# A nanobody against a spider dUTPase

The starting design is a nanobody that sits against a patch of loops and short strands on deoxyuridine 5'-triphosphate nucleotidohydrolase (dUTPase) from *Araneus ventricosus*.

Target: MSPAPLQVDYELTQPFAVAPTVFDGESPGIDFYYPKNGIGLVIEDGRQVTINTHVIVRLSKGMVGVLMDKSSVVTHKGLKVEAGLIDTGYRGEISVVLSNLSGAQKTIKPEEPIAQMFLHVAHHHTLRKVDKIAADTNRGTRGFGTEQSVNRNNANELKKCEIL

Starting design: QVQLVESGGGLVQAGGSLRLSCVVSGSTIGAYAMGWYRQAPGKQRELVAAIYADGDTYYVDSVKGRFTISKDNAKKTVYLQMNSLKPEDTADYFCNLGRVSRGYESVWGQGTQVTVSS

A model of the two together, with the target as the first chain:
């Protein structure tokens, strides 16, 4: 059973801004586009650029936005979104930071997609410093690649984690 | 020193046509994006059309199907064919040459005025 879709209000602050879009019902991402105020942006290999979308959003209470790669033209061009968190209360224009990691120069043209934004539940946190945190979990202090993944016939606790 | 000179503007009745030219000196144009912008009095300069090194083109919605951008690399010239002109097309038209990354300046011309009477 799916809840009703959350509403995101948006404002275009400039006539050359491109309205964000969503795919109906199936995609959680809100797509953002390069604005129509310039011929495009040439990004040299290894360079980073910031693109102001001229879009302001109002997120639902308790939600934040996360800007991420889109698998469309921008992602297939080898561009990486270096995006941050969009706070629930942020009322500034959304900017997208892109890095070109492709090995060649790339061009972004007007109205091309540049990123998508996912909505996330934002929980309030308090922080408490403690002297030591015990390593009393199935994972313990093991990081990626420091020990082989437990197969099904290893330690009881790790085998349970594998299933879950 | 790169310079751009626009020409071809003038007064035309609604429904008429004009062809703008932009001649570039001091650079080749084949490896760069070229664009046409316009600015009506009291308004911000806005993109109209662009042509890219690969020959791909872009048009804003208000001019699609009426305007055609093209270029001649040998003559270092970019063109804007404007058909079915409307009074709202009245503006100063500017061409632009540039690579807009890593601090390269966009190079602008002085503009050519287009006036469309009703």
């Amino acid at each position: 059973m799916s809840p009703a879709p959350l509403q995101v209000d948006y404002e275009l602050t400039q006539p050359f801004a491109v309205a964000p879009t969503v795919f109906d019902g199936e995609s959680p991402g809100i797509d953002f586009y390069y604005p129509k105020n310039g011929i495009g942006l040439v990004i040299e290999d290894g360079r980073q650029v910031t693109i102001n979308t001229h879009v302001i959003v109002r997120l639902s209470k308790g939600m934040v936005g996360v800007l991420m790669d889109k698998s469309s033209v921008v992602t297939h061009k080898g561009l990486k979104v270096e995006a941050g968190l969009i706070d629930t209360g942020y009322r500034g224009e959304i900017s997208v930071v892109l890095s070109n990691l492709s090995g060649a120069q790339k061009t972004i043209k007007p109205e091309e997609p540049i990123a998508q934004m996912f909505l996330h539940v934002a929980h309030h946190h308090t922080l408490r410093k403690v002297d030591k945190i015990a390593a009393d979990t199935n994972r313990g202090t093991r990081g990626f690649g420091t020990e082989q993944s437990v197969n099904r016939n290893n330690a009881n606790e790790l085998k349970k984690c594998e299933i879950l | 020193q790169v310079q751009l000179v626009e020409s071809g503007g003038g007064l035309v009745q609604a429904g008429g046509s004009l062809r703008l030219s932009c001649v570039v000196s001091g650079s080749t144009i084949g490896a760069y994006a070229m664009g046409w912008y316009r600015q009506a009095p009291g308004k911000q300069r806005e993109l109209v059309a662009a042509i890219y090194a690969d020959g791909d083109t872009y048009y804003v919605d208000s001019v699609k199907g009426r305007f055609t951008i093209s270029k001649d690399n040998a003559k270092k010239t970019v063109y804007l064919q404007m058909n079915s002109l409307k009074p709202e097309d009245t503006a100063d038209y500017f061409c632009n040459l540039g690579r807009v990354s890593r601090g390269y300046e966009s190079v602008w011309g002085q503009g050519t005025q287009v006036t469309v009477s009703s």

Numbering runs sequentially along each chain, without an antibody scheme. All structures and outcomes here come from computation, not experiment.

The binder's Ala33, Tyr37, Leu47, Ala50 and Tyr52 surround target Ile39, and both tyrosines hydrogen-bond to its backbone. In CDR2, Asp54 and Asp56 form salt bridges with target Lys109, while Tyr58 lies against target Pro110 and Glu111. CDR3 reaches target Leu41 and Arg47.

Each design edits the reference, meaning the best binder so far, initially the starting design.

## CDR2 and the target's Lys109

### Design 1

Problem: Would the Tyr52→His, Asp54→Leu, Asp56→Gly variant outcompete the reference for the target?

Solution: No, it is predicted to lose. Both carboxylates that paired with target Lys109 are gone, and histidine is probably too short to reproduce the tyrosine's bond to the target backbone. The variant cannot be placed reliably, so its own contacts are unknown.

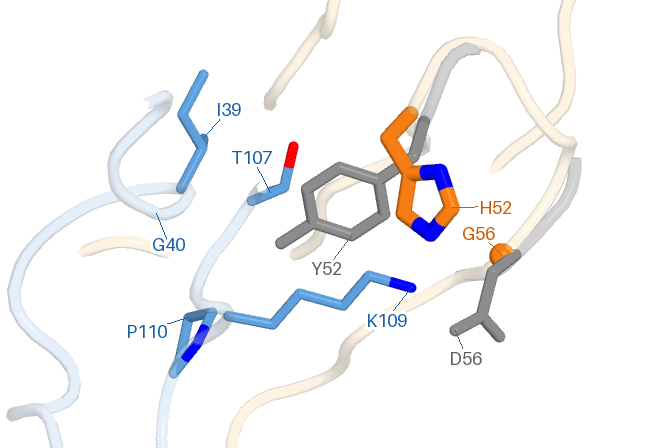
Tyr52→His and Asp56→Gly overlaid on the reference pose near target Ile39 and Lys109, with old side chains gray, new ones orange and target residues blue. In every panel, a dashed line is a polar contact in that particular model; the description keeps to bonds found in a majority of the models.

### Design 2

Problem: What do Tyr52→Arg, Asp54→Asn and Tyr58→Phe do to binding?

Solution: They weaken predicted binding, and the pose becomes uncertain. Arginine brings positive charge toward target Lys109 just as asparagine removes a negative one. Phenylalanine lacks the hydroxyl that presumably bonded to target Glu111. Any of these could contribute.

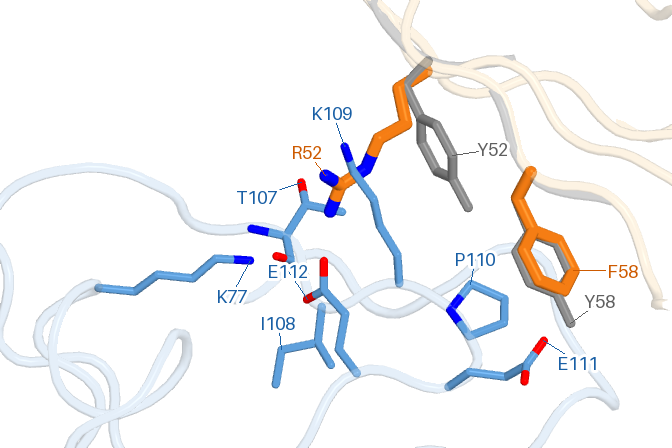
Tyr52→Arg and Tyr58→Phe overlaid on the reference pose near target Lys109, Pro110 and Glu111.

### Design 3

Problem: Is the Tyr52→Leu, Asp54→Ser, Ser101→Gln variant predicted to improve on the reference?

Solution: No, it is a step backward, with no dependable pose. Leucine's side chain cannot hydrogen-bond to target Ile39, and serine cannot form a salt bridge with target Lys109. These losses may matter more than replacing Ser101, which only grazed the target.

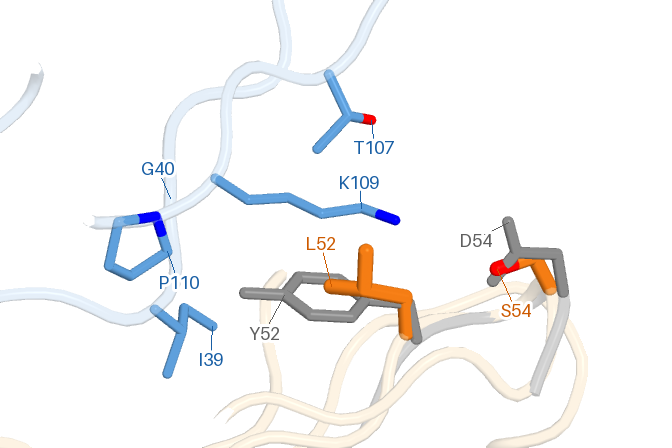
Tyr52→Leu and Asp54→Ser overlaid on the reference pose near target Ile39, Thr107 and Lys109.

## Around the target's Ile39

### Design 4

Problem: Classify the effect of Gly35→His, Ala50→Val and Tyr58→Trp on binding as increased, decreased or unchanged.

Solution: Decreased, by prediction. The binder's Gly35 and Ala50 lie beside target Ile39, so larger side chains may crowd it. Tryptophan also changes the ring facing target Pro110 and Glu111. Without a trustworthy pose, these remain inferences.

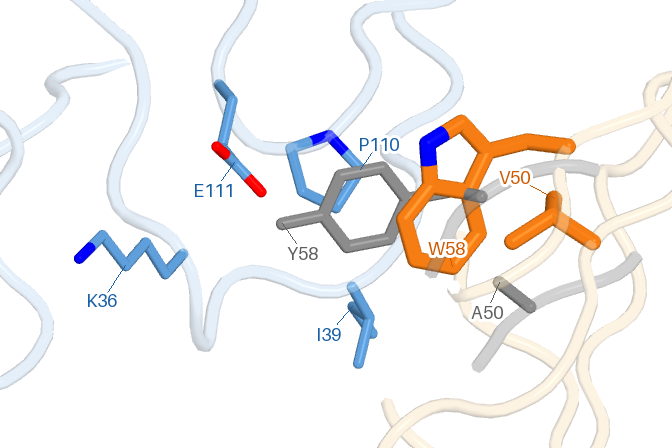
Tyr58→Trp and Ala50→Val with target Ile39, Pro110 and Glu111.

### Design 5

Problem: Explain briefly how Ala50→Gln, Tyr59→Gly and Ser101→Glu change binding.

Solution: They erode predicted binding and leave the placement unclear. Glutamine puts a long polar group where a methyl met target Ile39, and glutamate could repel target Glu44. The binder's Tyr59 had no lasting target contact, but glycine there might loosen the fold.

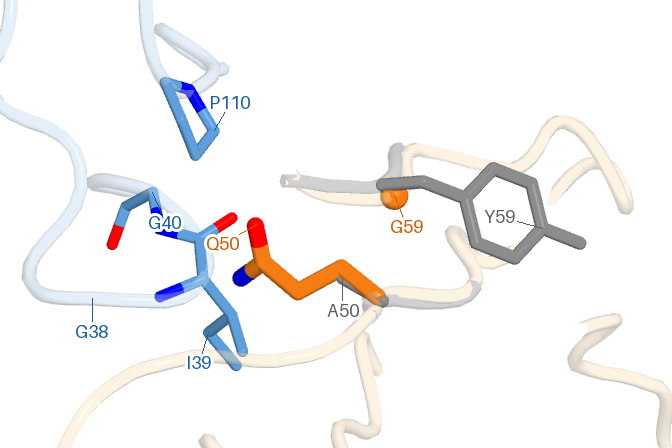
Ala50→Gln and Tyr59→Gly overlaid on the reference pose near target Gly38, Ile39 and Pro110.

### Design 6

Problem: Would the Tyr52→Phe, Gly98→Glu, Arg99→Lys variant outcompete the reference?

Solution: No, it would plausibly lose, and no convincing pose emerges. Phenylalanine keeps the ring but drops the hydroxyl available to bond with the backbone of target Ile39. Glutamate adds a charge beside that same hydrophobic residue. Neither effect is separated from the milder lysine swap.

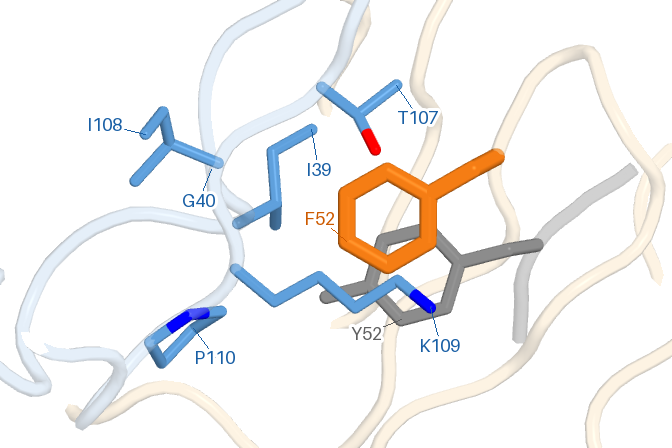
Tyr52→Phe with target Ile39, Thr107 and Lys109.

## CDR3 and its neighbors

### Design 7

Problem: What do Gly98→Asn, Ser101→Ala and Glu105→Ile do to binding?

Solution: They greatly strengthen predicted binding. The binder's Gly98 and Ser101 only brushed the target. Now Asn98 rests on target Ile39 and hydrogen-bonds to the backbone of target Gly40, while Ala101 meets target Glu44 and bonds through its backbone to target Arg47. Position 105 has no stable contact before or after.

Nearby, the binder's Arg99 settles against target Glu44, and Val100 gains contact with target Ile43 and a backbone-to-backbone bond with target Val42. The whole loop appears better seated, though no single edit can take the credit. All three carry forward into the new reference.

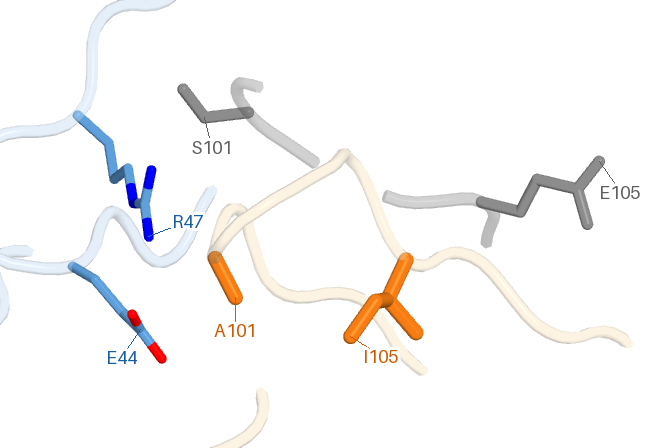
Ser101→Ala and Glu105→Ile with target Glu44 and Arg47, the old binder overlaid on the new pose.

### Design 8

Problem: Is the Ala33→Gly, Asp56→Gln, Tyr104→Leu variant predicted to improve on the reference?

Solution: No, it is a long step backward, and its position is unresolved. The edits remove a methyl touching target Ile39, a charge paired with target Lys109 and a ring lying on target Leu41. Weakening three places at once may explain the drop.

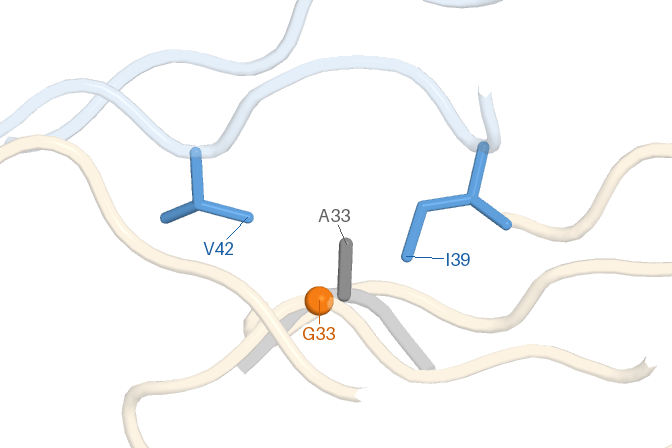
Ala33→Gly with target Ile39 and Val42.

## CDR1, CDR2 and the target's loops

### Design 9

Problem: Classify the effect of Gly35→Leu, Asp56→Glu and Tyr58→Val on binding.

Solution: Sharply decreased in the prediction, with no reliable pose. Leucine may crowd target Ile39. Glutamate keeps the charge facing target Lys109 but changes its reach, and valine offers neither a ring for target Pro110 nor a hydrogen bond for target Glu111.

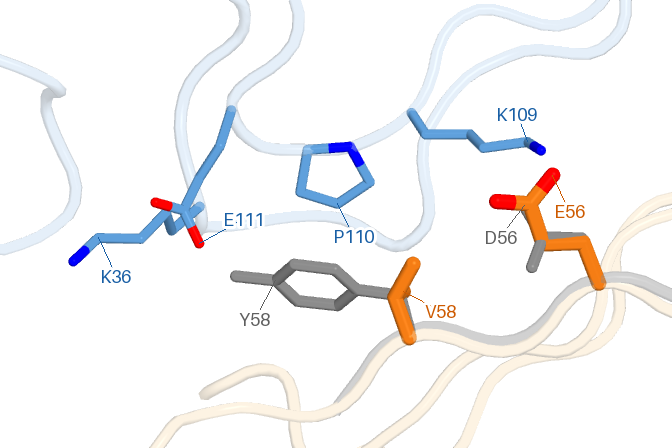
Tyr58→Val and Asp56→Glu overlaid on the reference pose near target Lys109, Pro110 and Glu111.

### Design 10

Problem: Explain briefly how Met34→Leu changes binding.

Solution: It leaves predicted binding about as is. Both hydrophobic residues only skim target Ile39, and this position usually faces the nanobody's core. The binder's Leu47 loses a contact with target Pro110 at no evident cost. The reference keeps Met34.

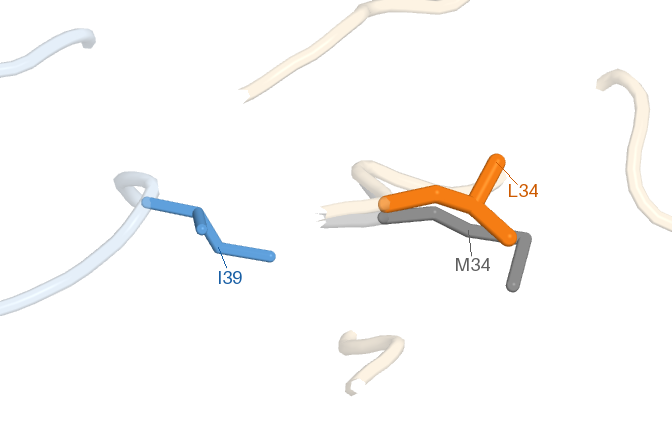
Met34→Leu with target Ile39.

### Design 11

Problem: Would the Ile29→Leu variant outcompete the reference?

Solution: Yes, plausibly it would. Neither side chain holds a target contact, but the neighboring Gly30 gains a backbone hydrogen bond to target Gln105, while the binder's Leu47 loses touch with target Pro110. Leucine may act indirectly by reshaping CDR1. This variant becomes the reference.

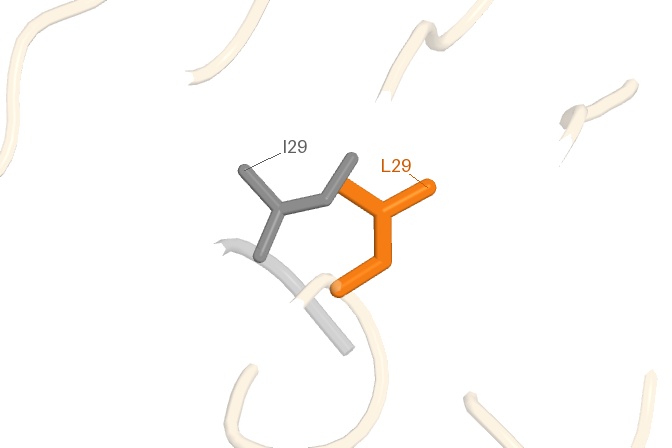
Ile29→Leu, with no target residue close enough to draw.

### Design 12

Problem: What do Gly30→Val, Tyr58→Glu and Arg99→Ile do to binding?

Solution: They greatly weaken predicted binding. Val30 loses the backbone bond to target Gln105. Glu58 no longer engages target Pro110 or Glu111, perhaps repelled by the latter. Ile99 still touches target Glu44, but lacks arginine's salt bridge to it and hydrogen bond to target Gln105.

The binder's Ala33 and Tyr37 also lose interactions with target Gly38 and Ile39. A new backbone bond from Asn98 to target Val42 evidently does not compensate.

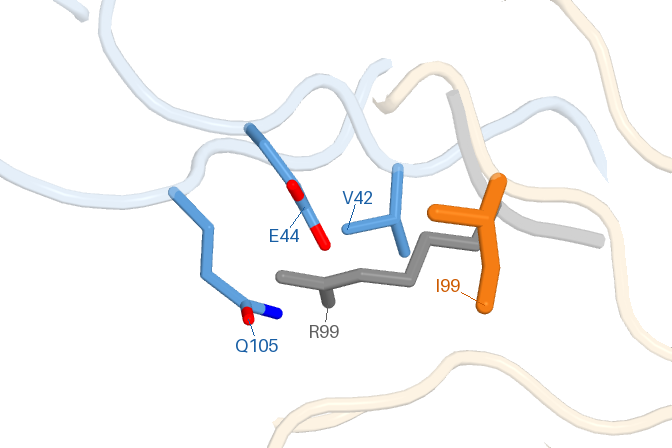
Arg99→Ile with target Val42, Glu44 and Gln105.

## The binder face spanning Ile39 and Glu44 of the target

### Design 13

Problem: Is Ala50→Trp predicted to improve on the reference?

Solution: No, it is a major step backward, with no credible placement. Alanine fitted against target Ile39, and a bulky indole probably takes the space that residue needs. This lone edit supports the crowding suspected with valine and glutamine here.

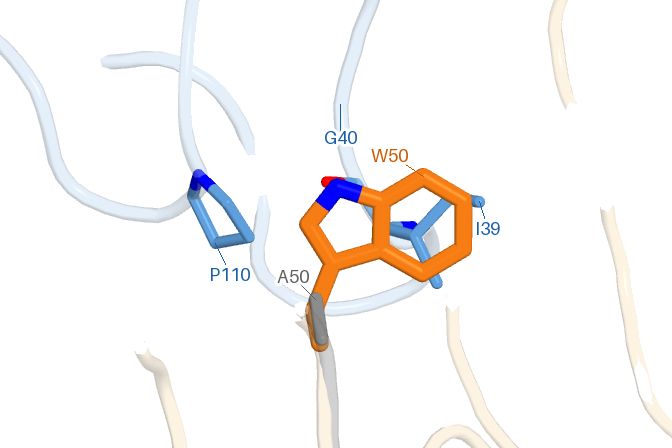
Ala50→Trp overlaid on the reference pose near target Ile39, Gly40 and Pro110.

### Design 14

Problem: Classify the effect of Tyr32→Asn, Tyr52→Lys and Tyr58→Trp on binding.

Solution: Strongly decreased, as modelled, and the pose is uncertain. The binder's Tyr32 only grazed target Val42, so the CDR2 edits are likelier causes. Lysine replaces a well-connected ring with a charge that may repel target Lys109, and tryptophan may not preserve the bond to target Glu111.

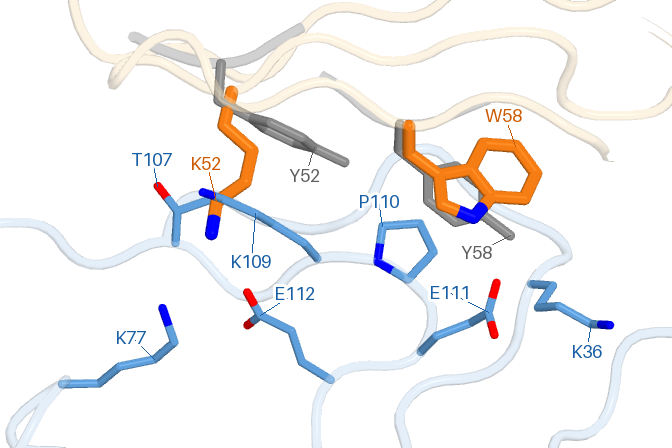
Tyr52→Lys and Tyr58→Trp overlaid on the reference pose near target Lys109, Pro110 and Glu111.

### Design 15

Problem: Explain briefly how Arg99→His changes binding.

Solution: It severely erodes predicted binding. Histidine touches target Val42 and hydrogen-bonds to target Glu44, but the salt bridge and the bond to target Gln105 disappear. The binder's Gly30, Tyr37 and Ala101 each lose a contact too. Arginine's length and charge both seem useful here.

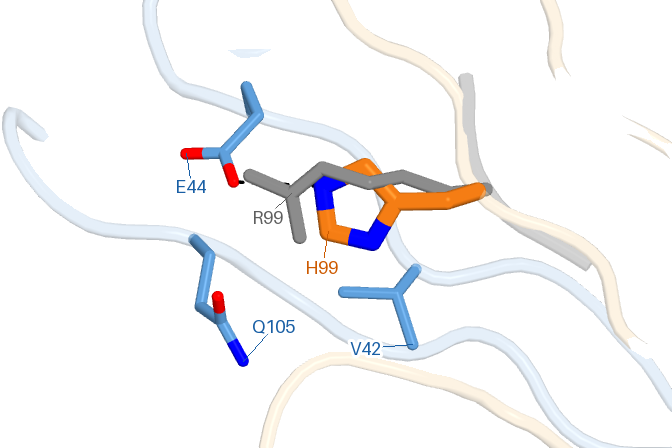
Arg99→His with target Val42, Glu44 and Gln105.

## What this target wants

The best overall is Design 11, carrying Ile29→Leu, Gly98→Asn, Ser101→Ala and Glu105→Ile. It is predicted to bind far better than the start, with moderate confidence in the modelled interface.

Final design: QVQLVESGGGLVQAGGSLRLSCVVSGSTLGAYAMGWYRQAPGKQRELVAAIYADGDTYYVDSVKGRFTISKDNAKKTVYLQMNSLKPEDTADYFCNLNRVARGYISVWGQGTQVTVSS

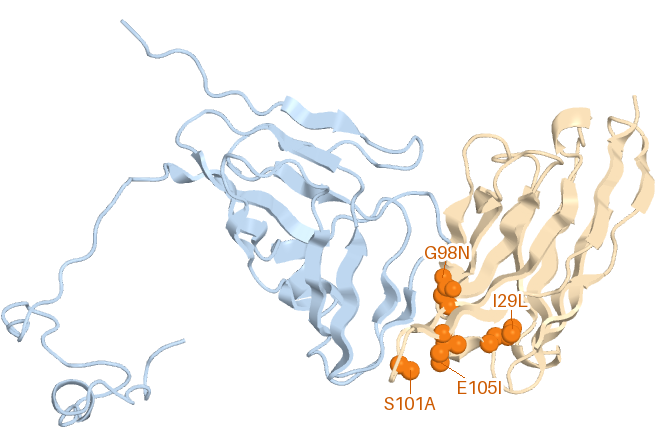
The final complex, with the target pale blue, the binder pale orange and side chains that differ from the start as orange spheres.

The predictions favor a snug pocket for target Ile39, with small binder residues at 33, 35 and 50, and Tyr37 and Tyr52 bonding to the target backbone. They favor aspartates at 54 and 56 facing target Lys109, and Tyr58 against target Pro110 and Glu111. Most of these preferences rest on combined edits.

In CDR3, they favor Asn98, Val100 and Ala101 following the target from Ile39 to Arg47, with a long, positive Arg99 reaching target Glu44 and Gln105. In CDR1, they favor Leu29 beside a Gly30 whose backbone meets target Gln105.

They disfavor bulk at binder position 50 and histidine at 99, both tested alone. Every variant that replaced Tyr52, Tyr58 or either CDR2 aspartate also fared worse in the predictions.